# A nanobody at the surface of UPF0102 protein BABL1_gene_376

The starting design was a 121-residue nanobody (VHH) set against the UPF0102 protein BABL1_gene_376 from Candidatus Dependentiae. All structures and binding outcomes here were computed, not measured.

Target sequence: MKDKITLGLEGENLVAQYLEDKGFEIIDKNYRTKYGEIDIIARNNDLISFVEVKLRQNPKFYLSDLISLSKQNKIIRTALNYTMVKGLSNYILRFDVALVEVFNDTVNINYIENAFTKLD

Starting nanobody: QVQLQESGGGLVQPGGSLRLSCAASGRTFNIIAVSWFRQAPGKEREFVAVARLIYGEAFYADSVQGRFTVSRDDAKNTVYLQMNSLKPEDTAVYYCAIRVLRGGLISPAYWGQGTQVTVSA

In silico complex, binder last:
Amino acid sequence: MKDKITLGLEGENLVAQYLEDKGFEIIDKNYRTKYGEIDIIARNNDLISFVEVKLRQNPKFYLSDLISLSKQNKIIRTALNYTMVKGLSNYILRFDVALVEVFNDTVNINYIENAFTKLD
Amino acid sequence: QVQLQESGGGLVQPGGSLRLSCAASGRTFNIIAVSWFRQAPGKEREFVAVARLIYGEAFYADSVQGRFTVSRDDAKNTVYLQMNSLKPEDTAVYYCAIRVLRGGLISPAYWGQGTQVTVSA
């Protein structure tokens, strides 16, 4: 059981199920370009959430240490490209982080909406 | 409420240059992204360029990489597409679009009406 959760692919599947349970439609997974990648892309009504999935096994590190500004920028540029290629210009965009927390045989999803809020 | 006006299109010979302008009016505070698209006769609309207005970050379609540059003049609230070394295949209607940061979220795109660029000998 625990070994399946520590695999990166299993973590993303758990987050996808979490999002579906919350009413999101998963519209893409592991979207990659030469400019960056996005783990999960989900839609709910007029909102598209671009979700970075992180496995967290160490309770000591902080949210600010999870996604560097450089990584945030890569995700944002990839999301903008996605919306153009897929014709999704009429959607509101949000950037979320899903922490798959594995502590002592316990697995939780700590879902952080709007995690990349500082622009300009 | 956001209105975009495009200009700078026209007829130019192969190898020439044009600078398209996209002027924004209305509530355009916190523009976070500027995009350019084009649509040639009989073809689907295609991506040309996107830039975040944070310094130094832009993407271009492979077909225009190295020839086209996006820039902004903040004093004029205007976004530019500099098109150099133009080819007949660059002939298209060019559209600009912007997204703004509003309430911590990135808005839907606001579109211009398009400007014609024709590259012909």
């Amino acid at each position: 059981m625990k070994d399946k959760i520590t695999l990166g692919l299993e973590g993303e599947n758990l987050v996808a199920q979490y999002l579906e349970d919350k009413g999101f439609e998963i519209i893409d997974k592991n979207y990659r370009t030469k400019y960056g990648e996005i783990d999960i892309i989900a839609r709910n009504n007029d909102l598209i959430s671009f979700v970075e999935v992180k496995l967290r096994q160490n309770p000591k590190f902080y949210l600010s240490d999870l996604i560097s500004l450089s990584k945030q920028n890569k995700i944002i540029r990839t999301a903008l490209n996605y919306t153009m290629v897929k014709g999704l210009s009429n959607y509101i965009l949000r950037f979320d982080v899903a922490l798959v927390e594995v502590f002592n045989d316990t697995v939780n999803i700590n879902y952080i909406e709007n995690a990349f809020t500082k622009l300009d | 409420q956001v209105q975009l006006q495009e200009s700078g299109g026209g007829l130019v010979q192969p190898g020439g240059s044009l600078r398209l302008s996209c002027a924004a009016s209305g509530r355009t505070f916190n523009i976070i992204a500027v995009s350019w698209f084009r649509q040639a006769p009989g073809k689907e609309r295609e991506f040309v360029a996107v830039a975040r207005l944070i310094y130094g970050e832009a993407f271009y379609a492979d077909s225009v990489q190295g020839r086209f540059t996006v820039s902004r003049d903040d004093a004029k609230n205007t976004v530019y597409l500099q098109m150099n070394s133009l080819k007949p295949e660059d002939t298209a209607v060019y559209y600009c679009a912007i997204r703004v940061l509003r309430g911590g979220l990135i808005s839907p795109a606001y579109w211009g009406q398009g400007t014609q660029v024709t590259v012909s000998a």

Numbering runs sequentially along each chain, not by an antibody scheme. The nanobody's CDR3 lay along a target strand and loop, its Ile106 and Ala109 pairing backbone to backbone with target Leu93 and Ser89. Its Arg99 hydrogen-bonded to the backbone of target Leu88, Ser89 and Tyr91. CDR2 and nearby framework covered a helix: binder Phe37, Phe47 and Val50 gathered around target Met84, and binder Glu57 formed a salt bridge with target Arg77.

## 1. Position 100

The first candidate, arginine in place of Val100 in CDR3, was predicted to bind far more loosely than the parent sequence, meaning the best design so far. Valine had no steady target contact and the candidate could not be placed reliably, so contacts did not explain the loss. A long, charged side chain may have disturbed the loop's shape.

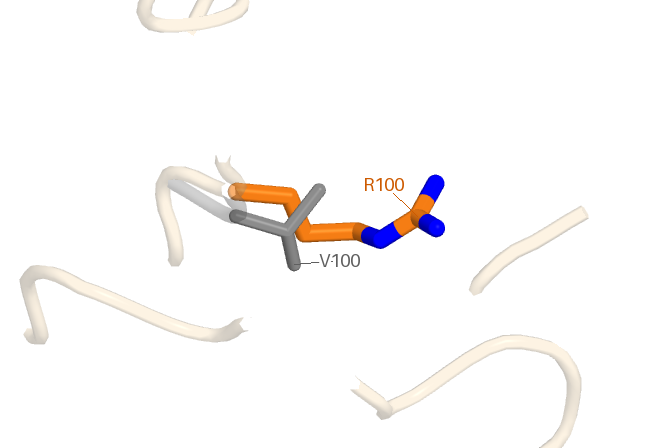
Arginine (orange) in place of Val100 (gray), laid onto the earlier pose, with no target residue (blue in other close-ups) near enough to draw. Throughout, dashed lines are the polar contacts of just the one model drawn; the text follows the consensus of the predictions, so the two can differ.

## 2. Positions 50 and 104

With tyrosine in place of Val50 in CDR2 and leucine in place of Gly104 in CDR3, the nanobody was expected to bind much less tightly. Valine had rested on target Met84, and the glycine backbone had bonded to target Asn114. No dependable pose emerged, and neither swap could be blamed alone.

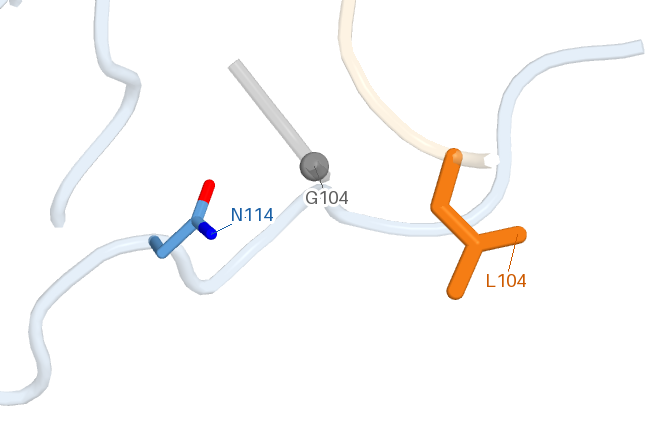
Leucine in place of Gly104, laid onto the earlier pose beside target Asn114.

## 3. Position 50

For tryptophan in place of Val50, predicted binding held about level. The indole kept target Met84 and reached target Leu80, as did binder Ile32 and Ile106. However, binder Phe37 lost target Met84 and binder Ile54 lost target Asp120, so gains and losses may have cancelled.

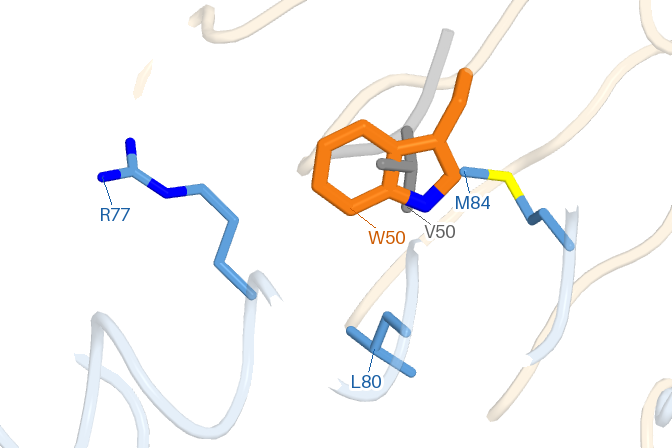
Tryptophan in place of Val50, with target Arg77, Leu80 and Met84.

## 4. Position 99

The computed change for aspartate in place of Arg99 in CDR3 was a large decrease in binding. Arginine had donated hydrogen bonds to the target loop's backbone, which a short carboxylate cannot do. That probably mattered, although the candidate gave no trustworthy pose to inspect.

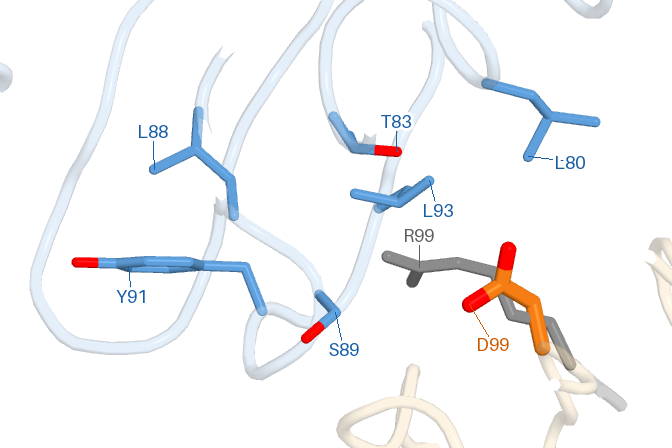
Aspartate in place of Arg99, laid onto the earlier pose near target Leu88, Ser89 and Tyr91.

## 5. Positions 57 and 99

Modelling suggested that methionine in place of Glu57 in CDR2, together with histidine in place of Arg99, greatly loosened binding. Methionine cannot form the salt bridge to target Arg77, and histidine lacks arginine's reach toward the target backbone. The pose was uncertain, as was each swap's share of the loss.

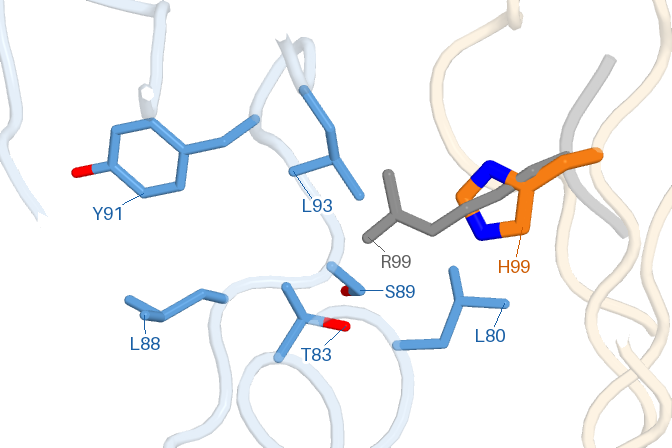
Histidine in place of Arg99, laid onto the earlier pose near target Leu88, Ser89 and Tyr91.

## 6. Position 52

Tyrosine in place of Arg52 in CDR2 was expected to raise affinity greatly, and this candidate became the parent sequence. Arginine had bonded to target Asn73 and leaned on target Ile76, whereas tyrosine settled against target Leu80. The pose shifted, bringing binder Ile32 and Ile106 onto that same leucine, while binder Ile54 left target Asp120 and binder Phe59 left target Arg77. Better burial of the helix's hydrophobic face plausibly outweighed those losses.

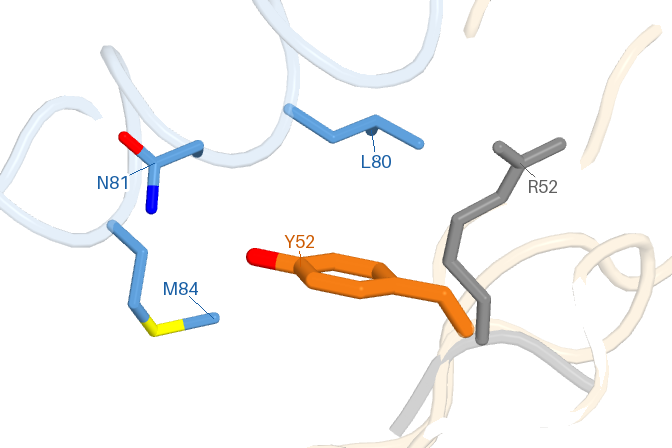
Tyrosine in place of Arg52, with the old binder laid onto the new pose, near target Leu80, Asn81 and Met84.

## 7. Position 103

Lysine in place of Gly103 in CDR3 was predicted to be on par with the parent sequence and was not kept. By now this position supplied a backbone hydrogen bond to target Asn114, which survived the added side chain. A new bond from binder Tyr55 to target Asn73 brought no evident benefit.

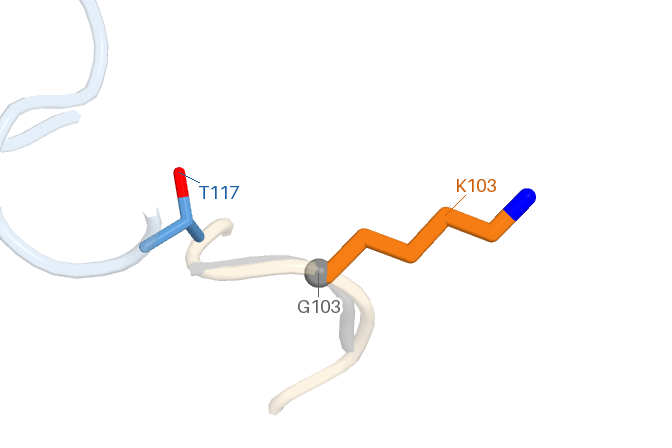
Lysine in place of Gly103, with target Thr117.

## 8. Position 99

With isoleucine in place of Arg99, the nanobody was expected to bind far less tightly. Isoleucine found target Leu80 and Met84 but gave up arginine's bonds to the backbone of target Leu88 and Tyr91. Binder Gly103 also lost its bond to target Asn114. Hydrophobic contact apparently could not replace the polar anchoring of CDR3.

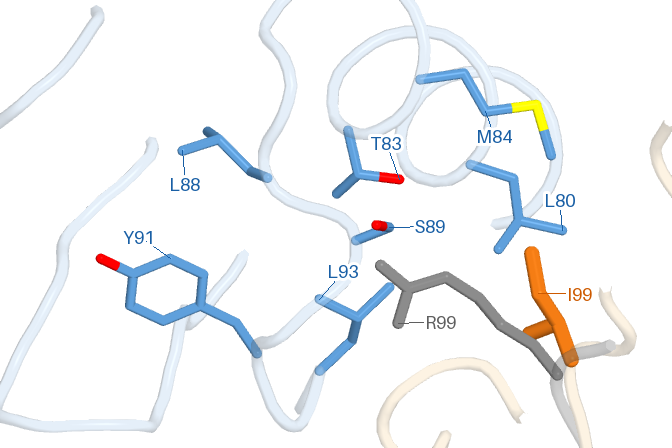
Isoleucine in place of Arg99, with target Leu80, Met84, Leu88 and Tyr91.

## 9. Position 59

For tyrosine in place of Phe59 in CDR2, modelled binding held steady, and the parent sequence stayed. Either ring lay against target Tyr35, and the added hydroxyl found no steady hydrogen-bonding partner on the target.

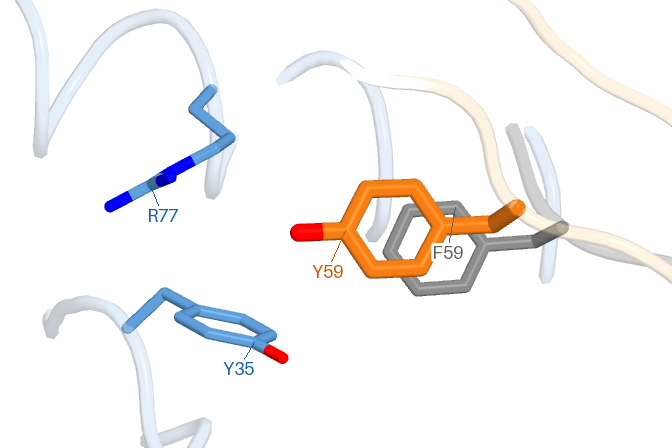
Tyrosine in place of Phe59, with target Tyr35 and Arg77.

## 10. Position 57

The computed change for aspartate in place of Glu57 was an increase in binding, and the swap joined Tyr52 in the parent sequence. Both acids formed a salt bridge with target Arg77, so contacts alone did not explain the gain. Being one methylene shorter, aspartate may have sacrificed less freedom on pairing.

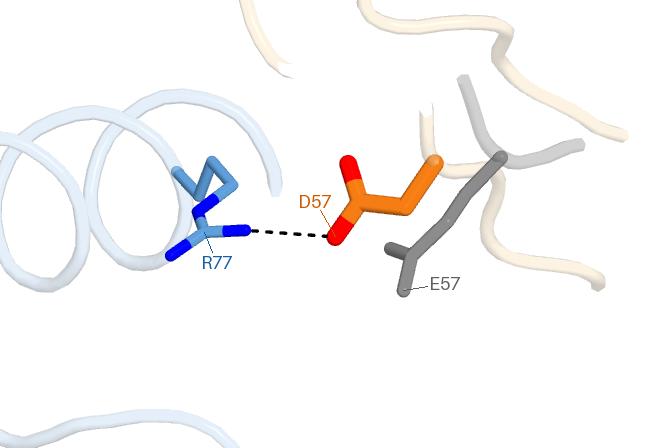
Aspartate in place of Glu57, with target Arg77.

## 11. Position 35

The modelled complex suggested that alanine in place of Ser35 in CDR1 left binding about the same, so serine stayed. Both small residues touched target Met84, which implied the hydroxyl was dispensable. Elsewhere, binder Leu101 gained target Leu119, while binder Arg99 lost its bond to the backbone of target Ser89.

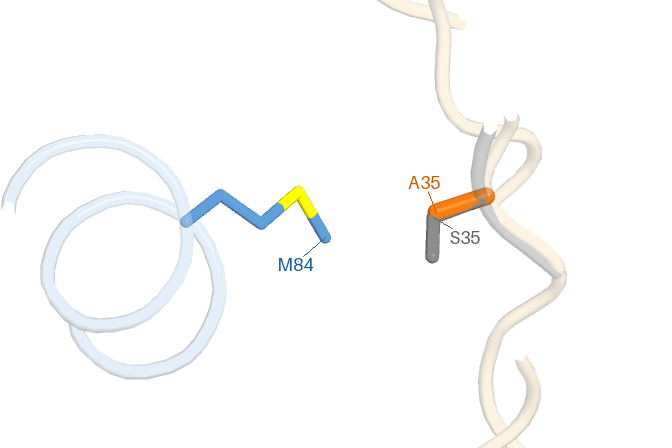
Alanine in place of Ser35, with target Met84.

## 12. Position 106

Valine in place of Ile106 in CDR3 was expected to leave affinity essentially intact and was not carried forward. Valine kept the backbone pairing with target Leu93 and the packing against target Leu93 and Phe95, which seemed sufficient. It no longer reached target Leu80, and binder Phe37 and Trp111 came away from target Met84 and Ser89, respectively.

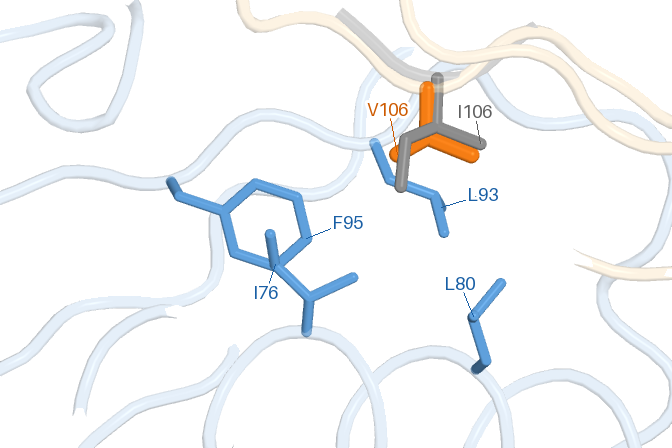
Valine in place of Ile106, with target Ile76, Leu80, Leu93 and Phe95.

## 13. Position 105

Proline in place of Leu105 in CDR3 was predicted to give a looser binder than the parent sequence and was dropped. Leucine had spanned target Ile92 and Arg94, but proline reached only the isoleucine. Its constrained backbone may also have reshaped the loop: binder Gly103 lost target Asn114 and binder Ile106 lost target Leu80. New contacts with target Thr117 and Leu119 apparently did not compensate.

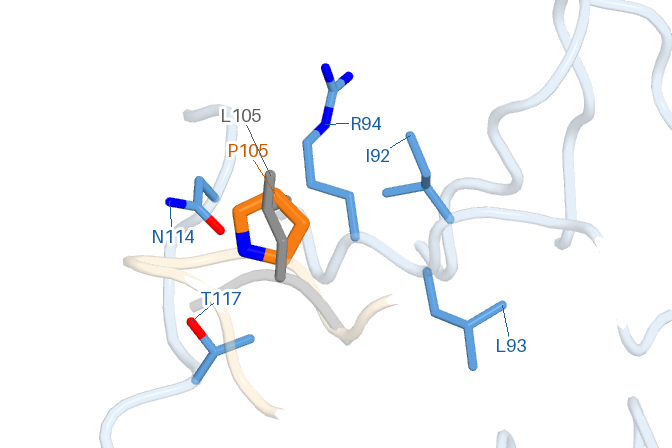
Proline in place of Leu105, with target Ile92, Arg94, Asn114 and Thr117.

## 14. Positions 55 and 58

With phenylalanine in place of Tyr55 and proline in place of Ala58, both in CDR2, the nanobody was expected to bind more tightly, and both swaps entered the parent sequence. The aromatic ring kept target Asn73 but left target Arg77, while proline grazed target Tyr35 where alanine had made no steady contact. Binder Asp57 exchanged its salt bridge for a backbone hydrogen bond to target Arg77, and binder Phe37 lost target Met84. These contacts did not obviously explain the gain. Proline may have stiffened the loop, but neither swap was tested alone.

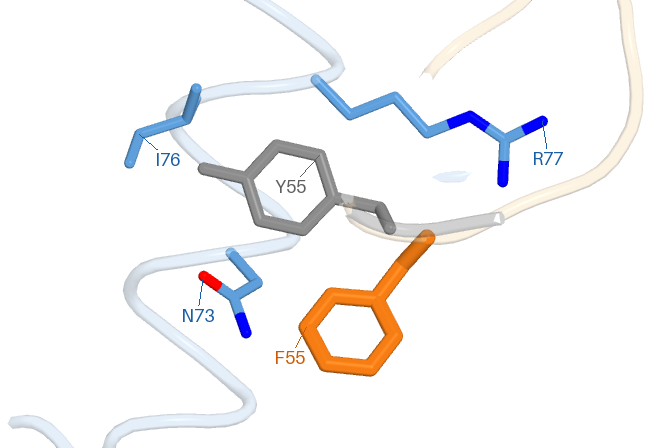
Phenylalanine in place of Tyr55, with target Asn73, Ile76 and Arg77.

## 15. Positions 54 and 104

For asparagine in place of Ile54 in CDR2 plus leucine in place of Gly104, predicted binding worsened, and neither was kept. Position 54 made no steady contact either way. Leucine lay against target Asn114, where glycine had only brushed the surface, but binder Gly103 lost its bond to that asparagine and binder Phe59 left target Val85. Added packing on target Met84 and Leu119 did not make up the difference. Leucine may have crowded the CDR3 turn, though it was never tried alone.

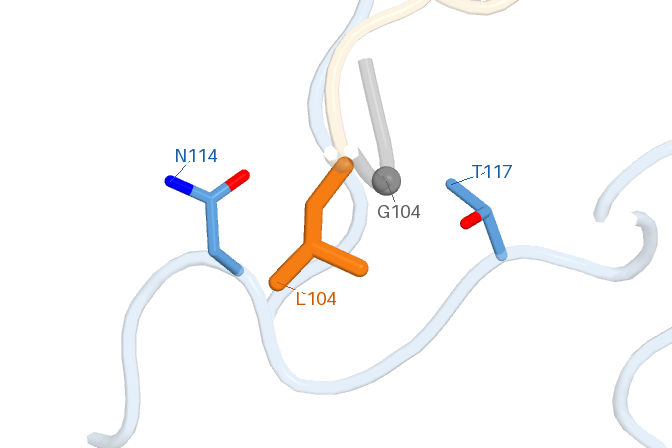
Leucine in place of Gly104, with target Asn114 and Thr117.

## The final design and what the target wants

Candidate 14 was the best overall, carrying Tyr52, Phe55, Asp57 and Pro58. Its interface was modelled with confidence, and it was predicted to bind far better than the start.

Final nanobody: QVQLQESGGGLVQPGGSLRLSCAASGRTFNIIAVSWFRQAPGKEREFVAVAYLIFGDPFYADSVQGRFTVSRDDAKNTVYLQMNSLKPEDTAVYYCAIRVLRGGLISPAYWGQGTQVTVSA

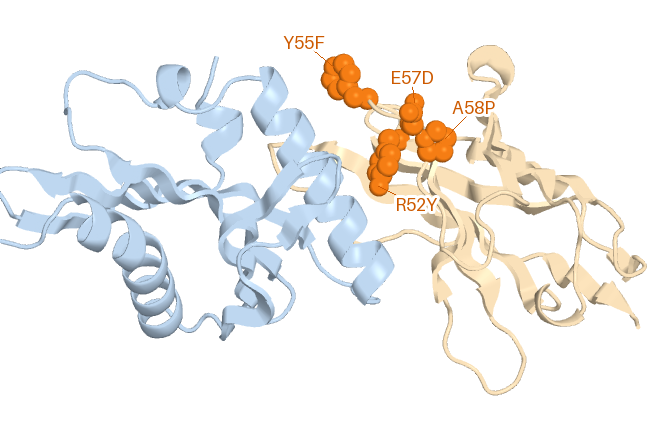
The whole final complex, with the target pale blue, the binder pale orange and side chains that differ from the start as orange spheres.

Along the target's strand and loop, the predictions favored a CDR3 held by backbone pairing, with arginine at position 99 donating hydrogen bonds, leucine at 105 and a branched hydrophobic residue, isoleucine or valine, at 106. Over the helix, they favored tyrosine at binder position 52 against target Leu80, the shorter acid at 57 beside target Arg77, and binder Phe55 and Pro58 as a pair. Binder position 50 accepted a small or large hydrophobic side chain against target Met84, and 59 accepted either ring tried.

The predictions argued against replacing binder Arg99, introducing arginine at 100 or proline at 105 and, less certainly, putting leucine at 104.